Interviewer: The target is a bacterial ParE-like toxin domain-containing protein: MIGKTHRRFWKAFEKLPVPIQNLAREKYALWKRDPFHPSLRFEERRNGICVVRIGTGYRAIGSREGDIIVWFWIGTHEEYNRFRF

The starting nanobody, numbered sequentially along its chain, is: EVQLVESGGGVVQPGGSLRLSCAASGFTDDISIWYWYRQAAGIERELIAMILDDDLTYYADSVKGRFTISRDNSENTMYLQMNSLRAEDTGLYYCVKKEFLIISGGEYISPEHWGQGTLVTVSS

Predicted complex (target, then binder):
């Protein structure tokens, strides 16, 4: 799988606490190496929506087309729960 | 209403060039992913190029180095410059646009929007 990141992902990323930014970088590197690693909890939802865990309190969202996932959002678990898929 | 209109297809000799255009109308967001797909007869559609921002792109190995995707936000238009065309590039080329989900208010990701295609024929 090939990962790309939208500028909106980075805008949301920059608002995160620094420890979460560091964790997100680690999880993205892990995802590129082993996207099905259990700690990621990588999940594909409806309409090509993909989700990973960034620790217990954070999530990242991507959109899959073929072998490409475009990561476009990262934020708190609470914010994530407001999305409708 | 949302519309995508491709243009620029035609007949060209091997080694030639074409520039495809995709004009979008009726879209209300400024966040989307643009794709070019192509389909030869009897074959599944192939994703050949993608663009998010002007600097962030993807190309299938079959077209990398020969095709360039670009976008003009002021014209709401996407382009595909195709150089060094080969017979295997023959097919129907589709413009596709996918809208992003907005995080406030519970909005949904829109379905992909497809143009009707523009035919490219590479033959001597």
């Amino acid at each position: 799988m090939i990962g790309k990141t939208h500028r909106r992902f980075w805008k949301a990323f920059e608002k995160l606490p620094v420890p979460i930014q560091n964790l997100a970088r680690e999880k993205y590197a892990l995802w590129k190496r082993d996207p099905f690693h259990p700690s990621l909890r990588f999940e594909e939802r409806r309409n090509g929506i993909c989700v990973v865990r960034i620790g217990t309190g954070y999530r990242a969202i991507g959109s899959r087309e073929g072998d490409i996932i475009v990561w476009f959002w990262i934020g708190t678990h609470e914010e994530y729960n407001r999305f409708r898929f | 209403e949302v519309q995508l209109v491709e243009s620029g297809g035609g007949v060209v000799q091997p080694g030639g060039s074409l520039r495809l255009s995709c004009a979008a109308s009726g879209f209300t967001d400024d966040i989307s992913i643009w794709y070019w797909y192509r389909q030869a007869a009897g074959i599944e559609r192939e994703l050949i190029a993608m663009i998010l921002d002007d600097d962030l792109t993807y190309y299938a190995d079959s077209v990398k180095g020969r095709f360039t995707i670009s976008r003009d936000n002021s014209e709401n238009t996407m382009y595909l410059q195709m150089n060094s065309l080969r017979a295997e590039d023959t097919g129907l080329y589709y413009c596709v646009k996918k809208e992003f989900l907005i995080i406030s208010g519970g909005e949904y990701i829109s379905p992909e929007h497809w143009g009707q295609g523009t035919l490219v024929t590479v033959s001597s």

Every structure and binding outcome here is a computed prediction, with no measurement behind it.

What is your verdict on the binder substitutions Y108->M and I109->F?

Designer: Neutral; predicted binding is flat. In CDR3, Y108 rests on target F85, while methionine also reaches F72 and F83 and forms a backbone hydrogen bond with R84. Binder position 109 has no lasting contact either way. The extra contacts bring no evident gain, so the starting design remains the parent.

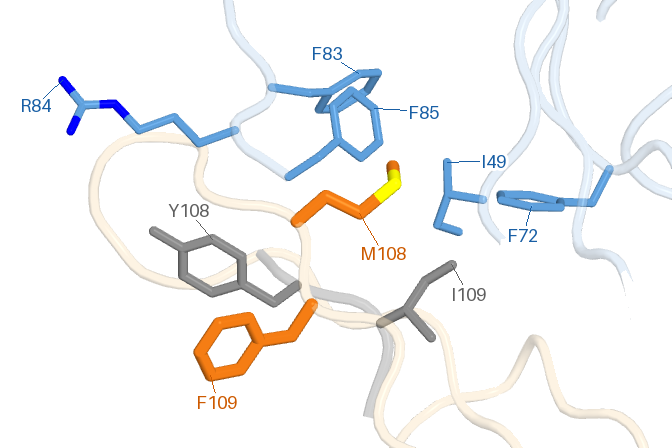
Y108->M and I109->F, with old side chains in gray, new ones in orange, and target I49, F72, F83, R84 and F85 in blue. Throughout, dashed lines are the polar contacts of just the one model drawn; the text counts only contacts that most of the models share.

Interviewer: How does F100->I look?

Designer: Promising: modelled binding improves. This CDR3 residue keeps its contact with target F72 and adds one with S63. A smaller, branched side chain may fit these strands more easily than a ring. This variant becomes the parent.

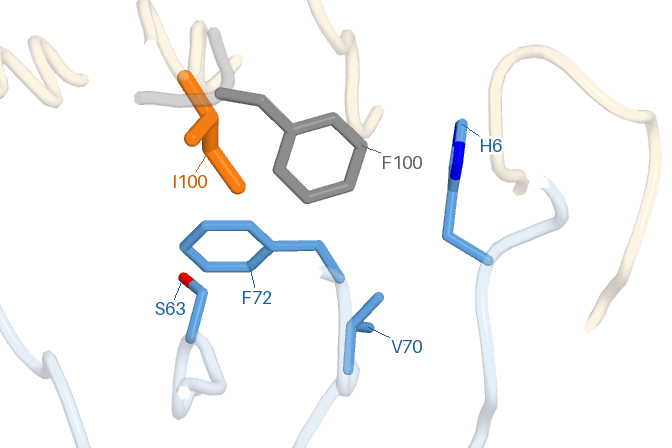
F100->I beside target H6, S63, V70 and F72.

Interviewer: Does D54->T with Y58->I help or hurt?

Designer: It hurts badly in the prediction. In the parent's CDR2, D54 hydrogen-bonds to the backbone of target R7, and Y58 lies against target I2 and I68. The variant cannot be placed reliably on the target, so I can't describe new contacts or divide the blame. The parent stays.

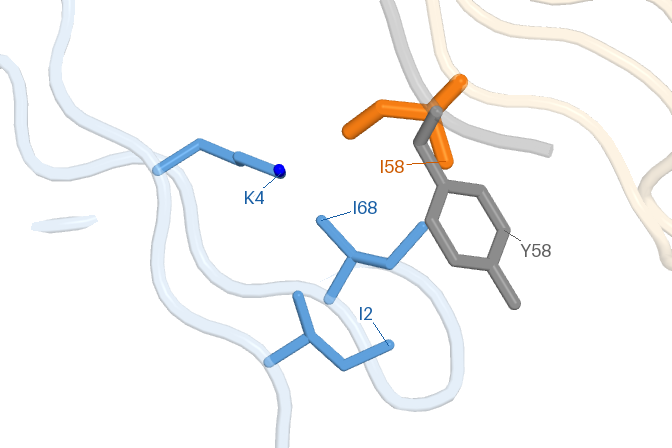
Y58->I with target I2, K4 and I68.

Interviewer: Claim: the variant with Y35->M and L52->D binds better than the parent. Agree or disagree?

Designer: Disagree; it is predicted to bind far worse and is dropped. Y35 in CDR1 normally meets target E65, and L52 in CDR2 meets target H6 and V70. No trustworthy bound arrangement emerges for the variant. A charge beside hydrophobic V70 could be costly, but neither substitution is tested alone.

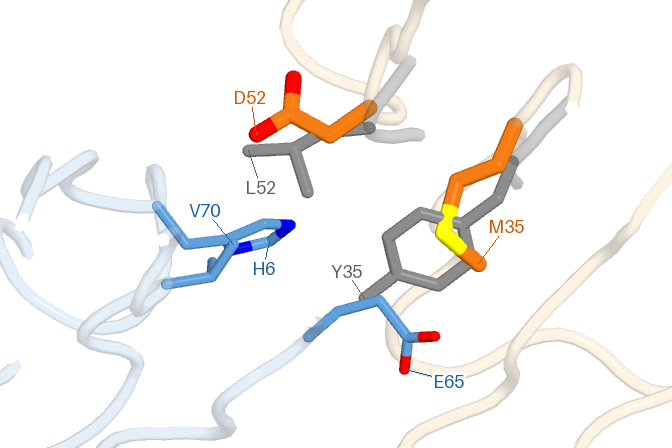
L52->D and Y35->M with target H6, E65 and V70.

Interviewer: How would I31->Y with E112->K change the interaction?

Designer: It likely wouldn't change it, by the prediction, so the parent stands. Either residue at CDR1 position 31 touches target H6, R8 and F72. In CDR3, K112 replaces a like-charge pairing with a salt bridge to target E65, but binder D53 loses contact with target H6, and binder D54 with target R7. Gains and losses may cancel.

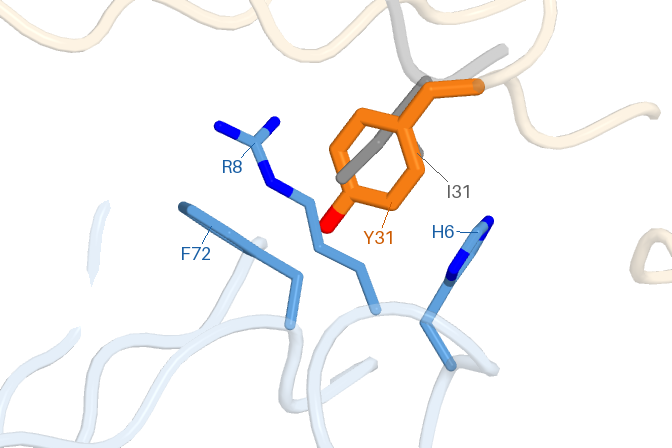
I31->Y with target H6, R8 and F72.

Interviewer: What verdict would you give I102->T?

Designer: Neutral; computed binding holds level, and the parent is kept. I102 in CDR3 leans on target F72 and F83, whereas the smaller, polar threonine makes no persistent contact. That packing appears dispensable in this parent.

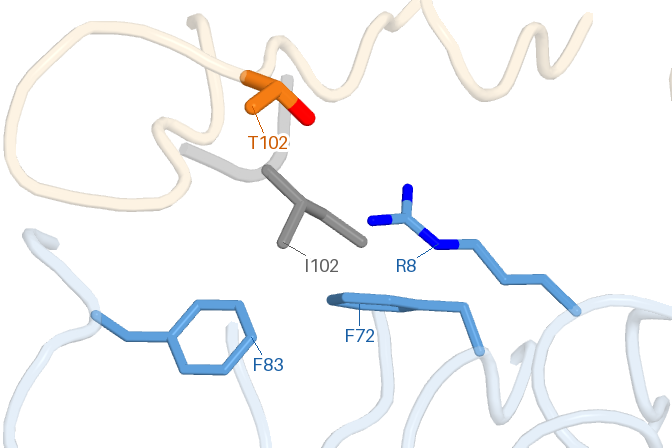
I102->T near target R8, F72 and F83.

Interviewer: How does L52->V look for binding?

Designer: Unremarkable, with predicted binding unchanged. The shorter valine keeps target V70 but no longer reaches H6. Binder D53 and D54 lose contacts while CDR3 gains some. A smaller hydrophobic residue seems tolerable here, though the parent retains leucine.

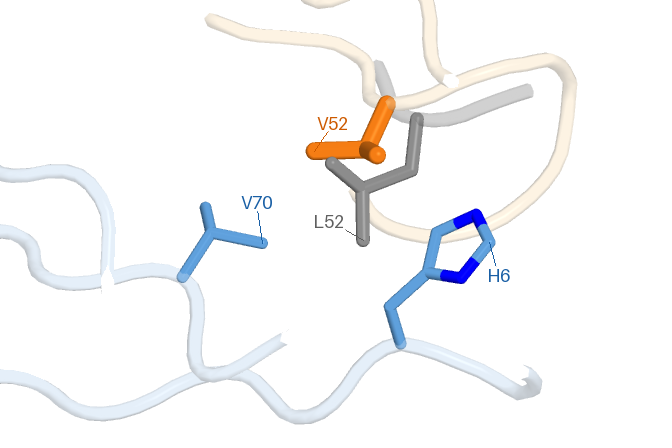
L52->V beside target H6 and V70.

Interviewer: Does E107->P help or hurt?

Designer: It helps predicted binding. The CDR3 glutamate only grazes target R84, whereas proline nestles against I61, F72, F83 and F85. Binder G105 also gains a backbone hydrogen bond with target R84, and binder I109 reaches target I49 and S63, although a few other contacts go. Proline's nonpolar ring probably suits this aromatic patch better than a charge, and it may steady the loop. It is carried forward.

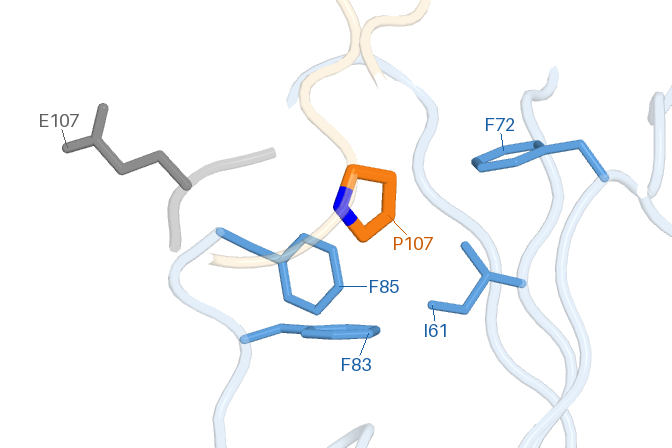
E107->P, with the old binder laid onto the new pose, among target I61, F72, F83 and F85.

Interviewer: Claim: E112->N makes a better binder than the parent. Agree or disagree?

Designer: Agree, it is expected to bind better. Binder E112 holds a negative charge close to target E65, while neutral asparagine hydrogen-bonds to that glutamate. Trading repulsion for a polar partner is the likely benefit. This is the new parent.

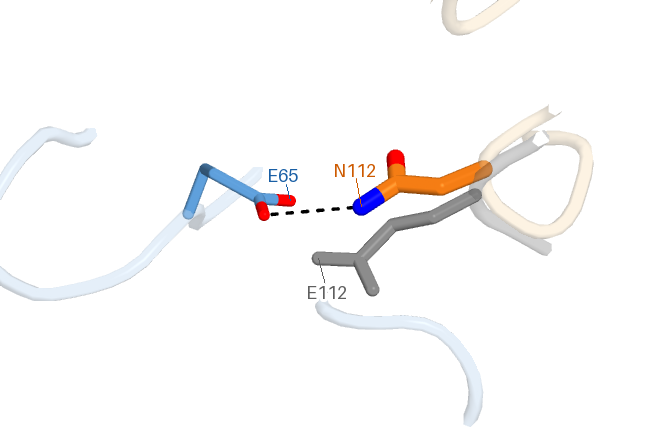
E112->N beside target E65.

Interviewer: How would L56->I with E99->V affect the interaction?

Designer: They would strengthen it, as modelled. In CDR2, L56 only brushes target T5, while isoleucine settles against K4. Position 99 in CDR3 has no stable contact before or after. Binder L52 also picks up target H6, and binder K98 hydrogen-bonds to target S63. Valine could act indirectly through loop shape, so the credit belongs to the pair, and both enter the parent.

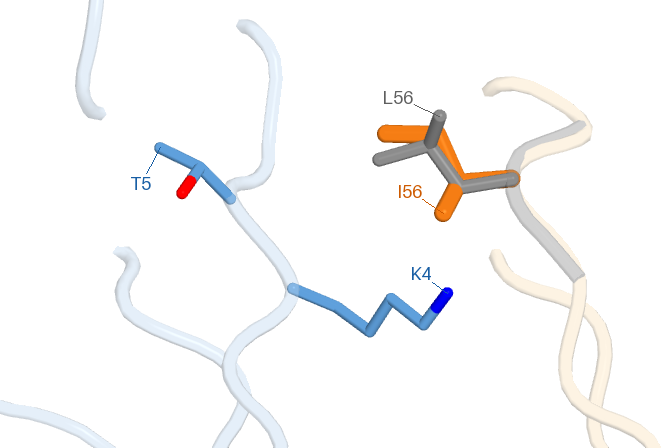
L56->I with target K4 and T5.

Interviewer: Your verdict on P107->W?

Designer: Unfavourable; predicted binding goes down. Tryptophan keeps target F72 and F83 but trades F85 for W73, and binder I102 comes off target F72. The bulky ring may not fit where compact proline does. Proline stays.

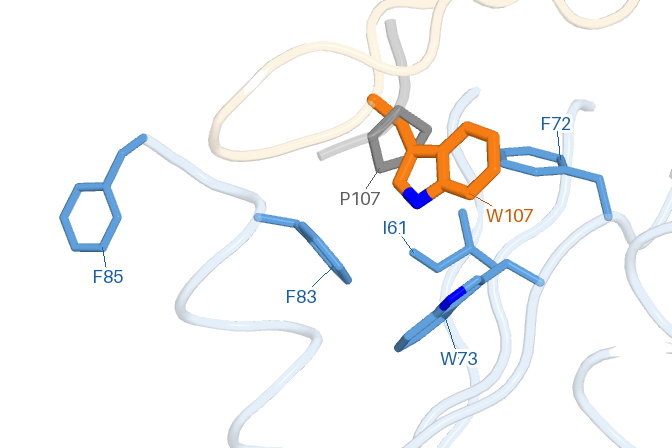
P107->W among target I61, F72, W73, F83 and F85.

Interviewer: How do Y58->T and G106->R look together?

Designer: Poor; modelled binding deteriorates, and neither is kept. T58 holds target I68 but exchanges I2 for K4, and neighbouring binder T57 loses its backbone hydrogen bond to that lysine. In CDR3, R106 lies against target F83, which glycine hardly reaches. Disturbed CDR2 contacts could explain the decline, but so could losing a flexible glycine beside the proline.

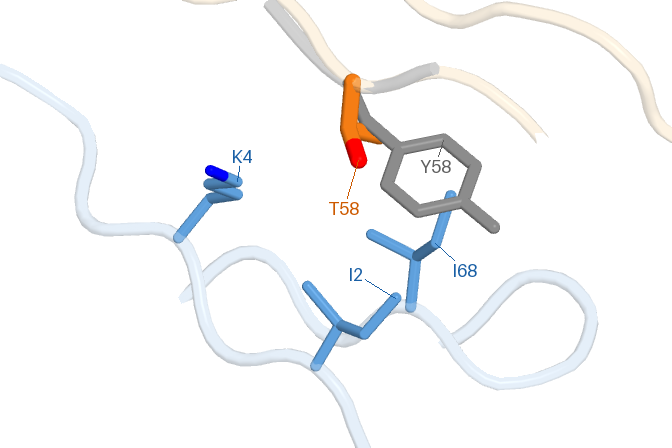
Y58->T with target I2, K4 and I68.

Interviewer: Does I31->Y on its own help or hurt?

Designer: It hurts predicted binding severely, so isoleucine stays. Tyrosine still touches target H6, R8 and F72, while binder M50 loses target K4 and binder P107 loses target F85. Those changes hardly explain so large a fall. The same substitution is neutral alongside E112->K in an earlier parent, so either the lysine compensates or that parent accommodates the ring better.

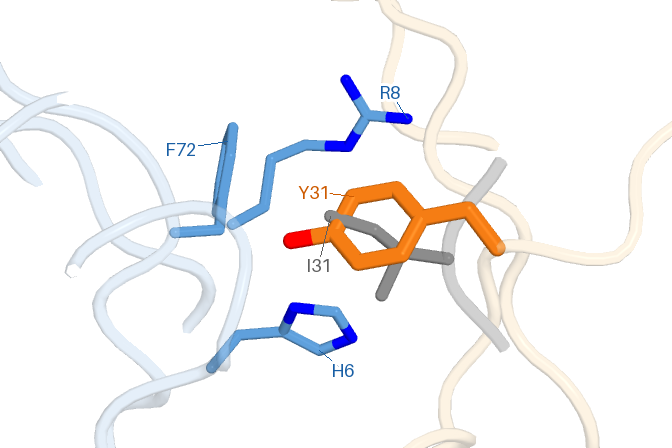
I31->Y beside target H6, R8 and F72.

Interviewer: Claim: the P107->T variant binds better than the parent. Agree or disagree?

Designer: Disagree; it is computed to bind worse and is set aside. Threonine meets target F72 and F83 but misses F85, and the backbone hydrogen bond between binder G105 and target R84 disappears. Tryptophan also misses F85, which suggests that proline's particular shape matters.

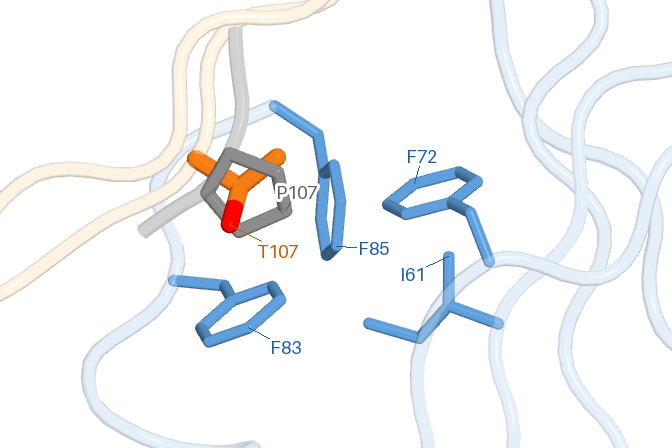
P107->T among target I61, F72, F83 and F85.

Interviewer: How would I109->L change the interaction?

Designer: Little change is predicted. Both CDR3 side chains cover target I49 and F72. Leucine adds target S63, while binder K98 loses its hydrogen bond to that serine. The two similar hydrophobic residues seem interchangeable, and the parent keeps isoleucine.

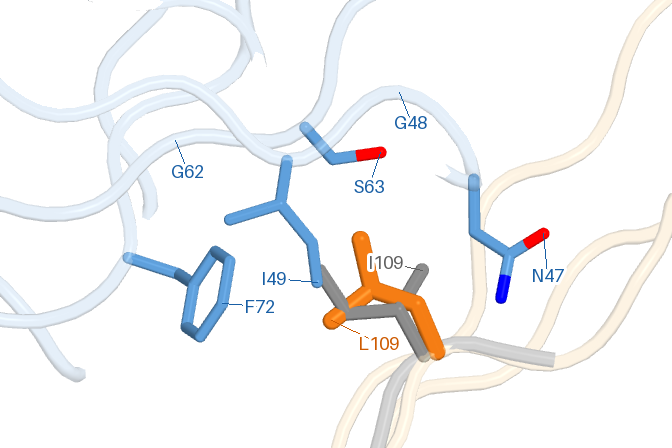
I109->L with target residues including I49, S63 and F72.

Interviewer: What verdict does Y35->N get?

Designer: Neutral; expected binding is flat, so the parent stands. Asparagine contacts target E65 as tyrosine does, while binder M50 shifts from target K4 and V70 to E65. The aromatic ring appears unnecessary, which hints, without proof, that L52->D is the costlier half of its pairing with Y35->M.

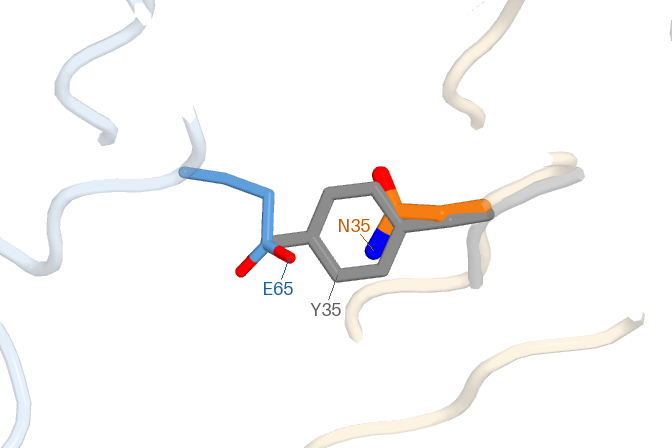
Y35->N beside target E65.

Interviewer: How does G105->T look?

Designer: Unremarkable; modelled binding is about the same. Both residues make the same hydrogen bond from CDR3 to target R84. It runs backbone to backbone, which is probably why adding a small side chain matters little. Glycine is retained.

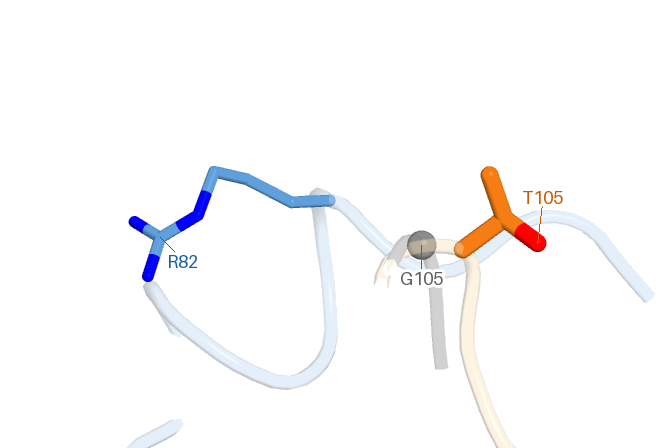
G105->T near target R82.

Interviewer: Does I31->M with D54->E help or hurt?

Designer: It hurts, according to the prediction, and the parent is unchanged. M31 keeps target H6 and F72 but loses R8. The longer E54 keeps its charge yet gives up packing against target H6 and R7, along with the hydrogen bond to R7's backbone. Either substitution could be responsible, although some neutral variants also lose those R7 contacts.

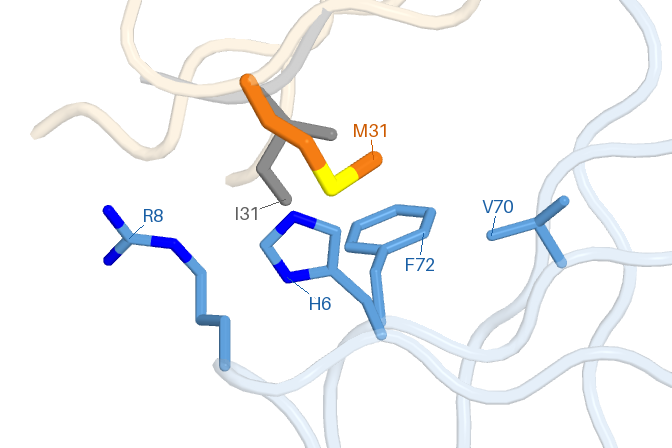
I31->M with target H6, R8, V70 and F72.

Interviewer: Which design ranks highest overall?

Designer: The one carrying L56->I, E99->V, F100->I, E107->P and E112->N. It is predicted to bind far better than the start, with a confidently modelled interface: EVQLVESGGGVVQPGGSLRLSCAASGFTDDISIWYWYRQAAGIERELIAMILDDDITYYADSVKGRFTISRDNSENTMYLQMNSLRAEDTGLYYCVKKVILIISGGPYISPNHWGQGTLVTVSS

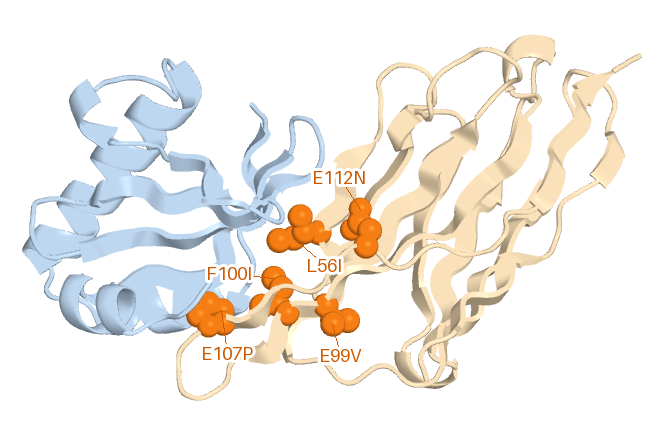
The whole final complex, with the target pale blue, the binder pale orange and side chains that differ from the start as orange spheres.

Interviewer: What does this target want from a binder?

Designer: The predictions favour compact, nonpolar CDR3 side chains around target F72, F83 and F85: proline at binder 107, isoleucine at 100, and isoleucine or leucine at 109. Glutamate, threonine and tryptophan all fare worse at 107. Near target E65, they favour a neutral hydrogen-bond partner, binder N112, over another acid.

Elsewhere, binder I31 sits against target H6, R8 and F72, and binder M50, L52, I56 and Y58 cover the strand residues I2, K4, I68 and V70 of the target. Binder D30 and D53 form salt bridges with target R8 and R7, though no variant tests them.

The predictions support keeping isoleucine at binder 31 and avoiding tyrosine there. On the weaker evidence of paired substitutions, they also favour keeping D54, Y58 and G106, and avoiding an acid at 52. Positions 35, 102, 105 and 108 look more forgiving, and extra contacts alone do not ensure better predicted binding.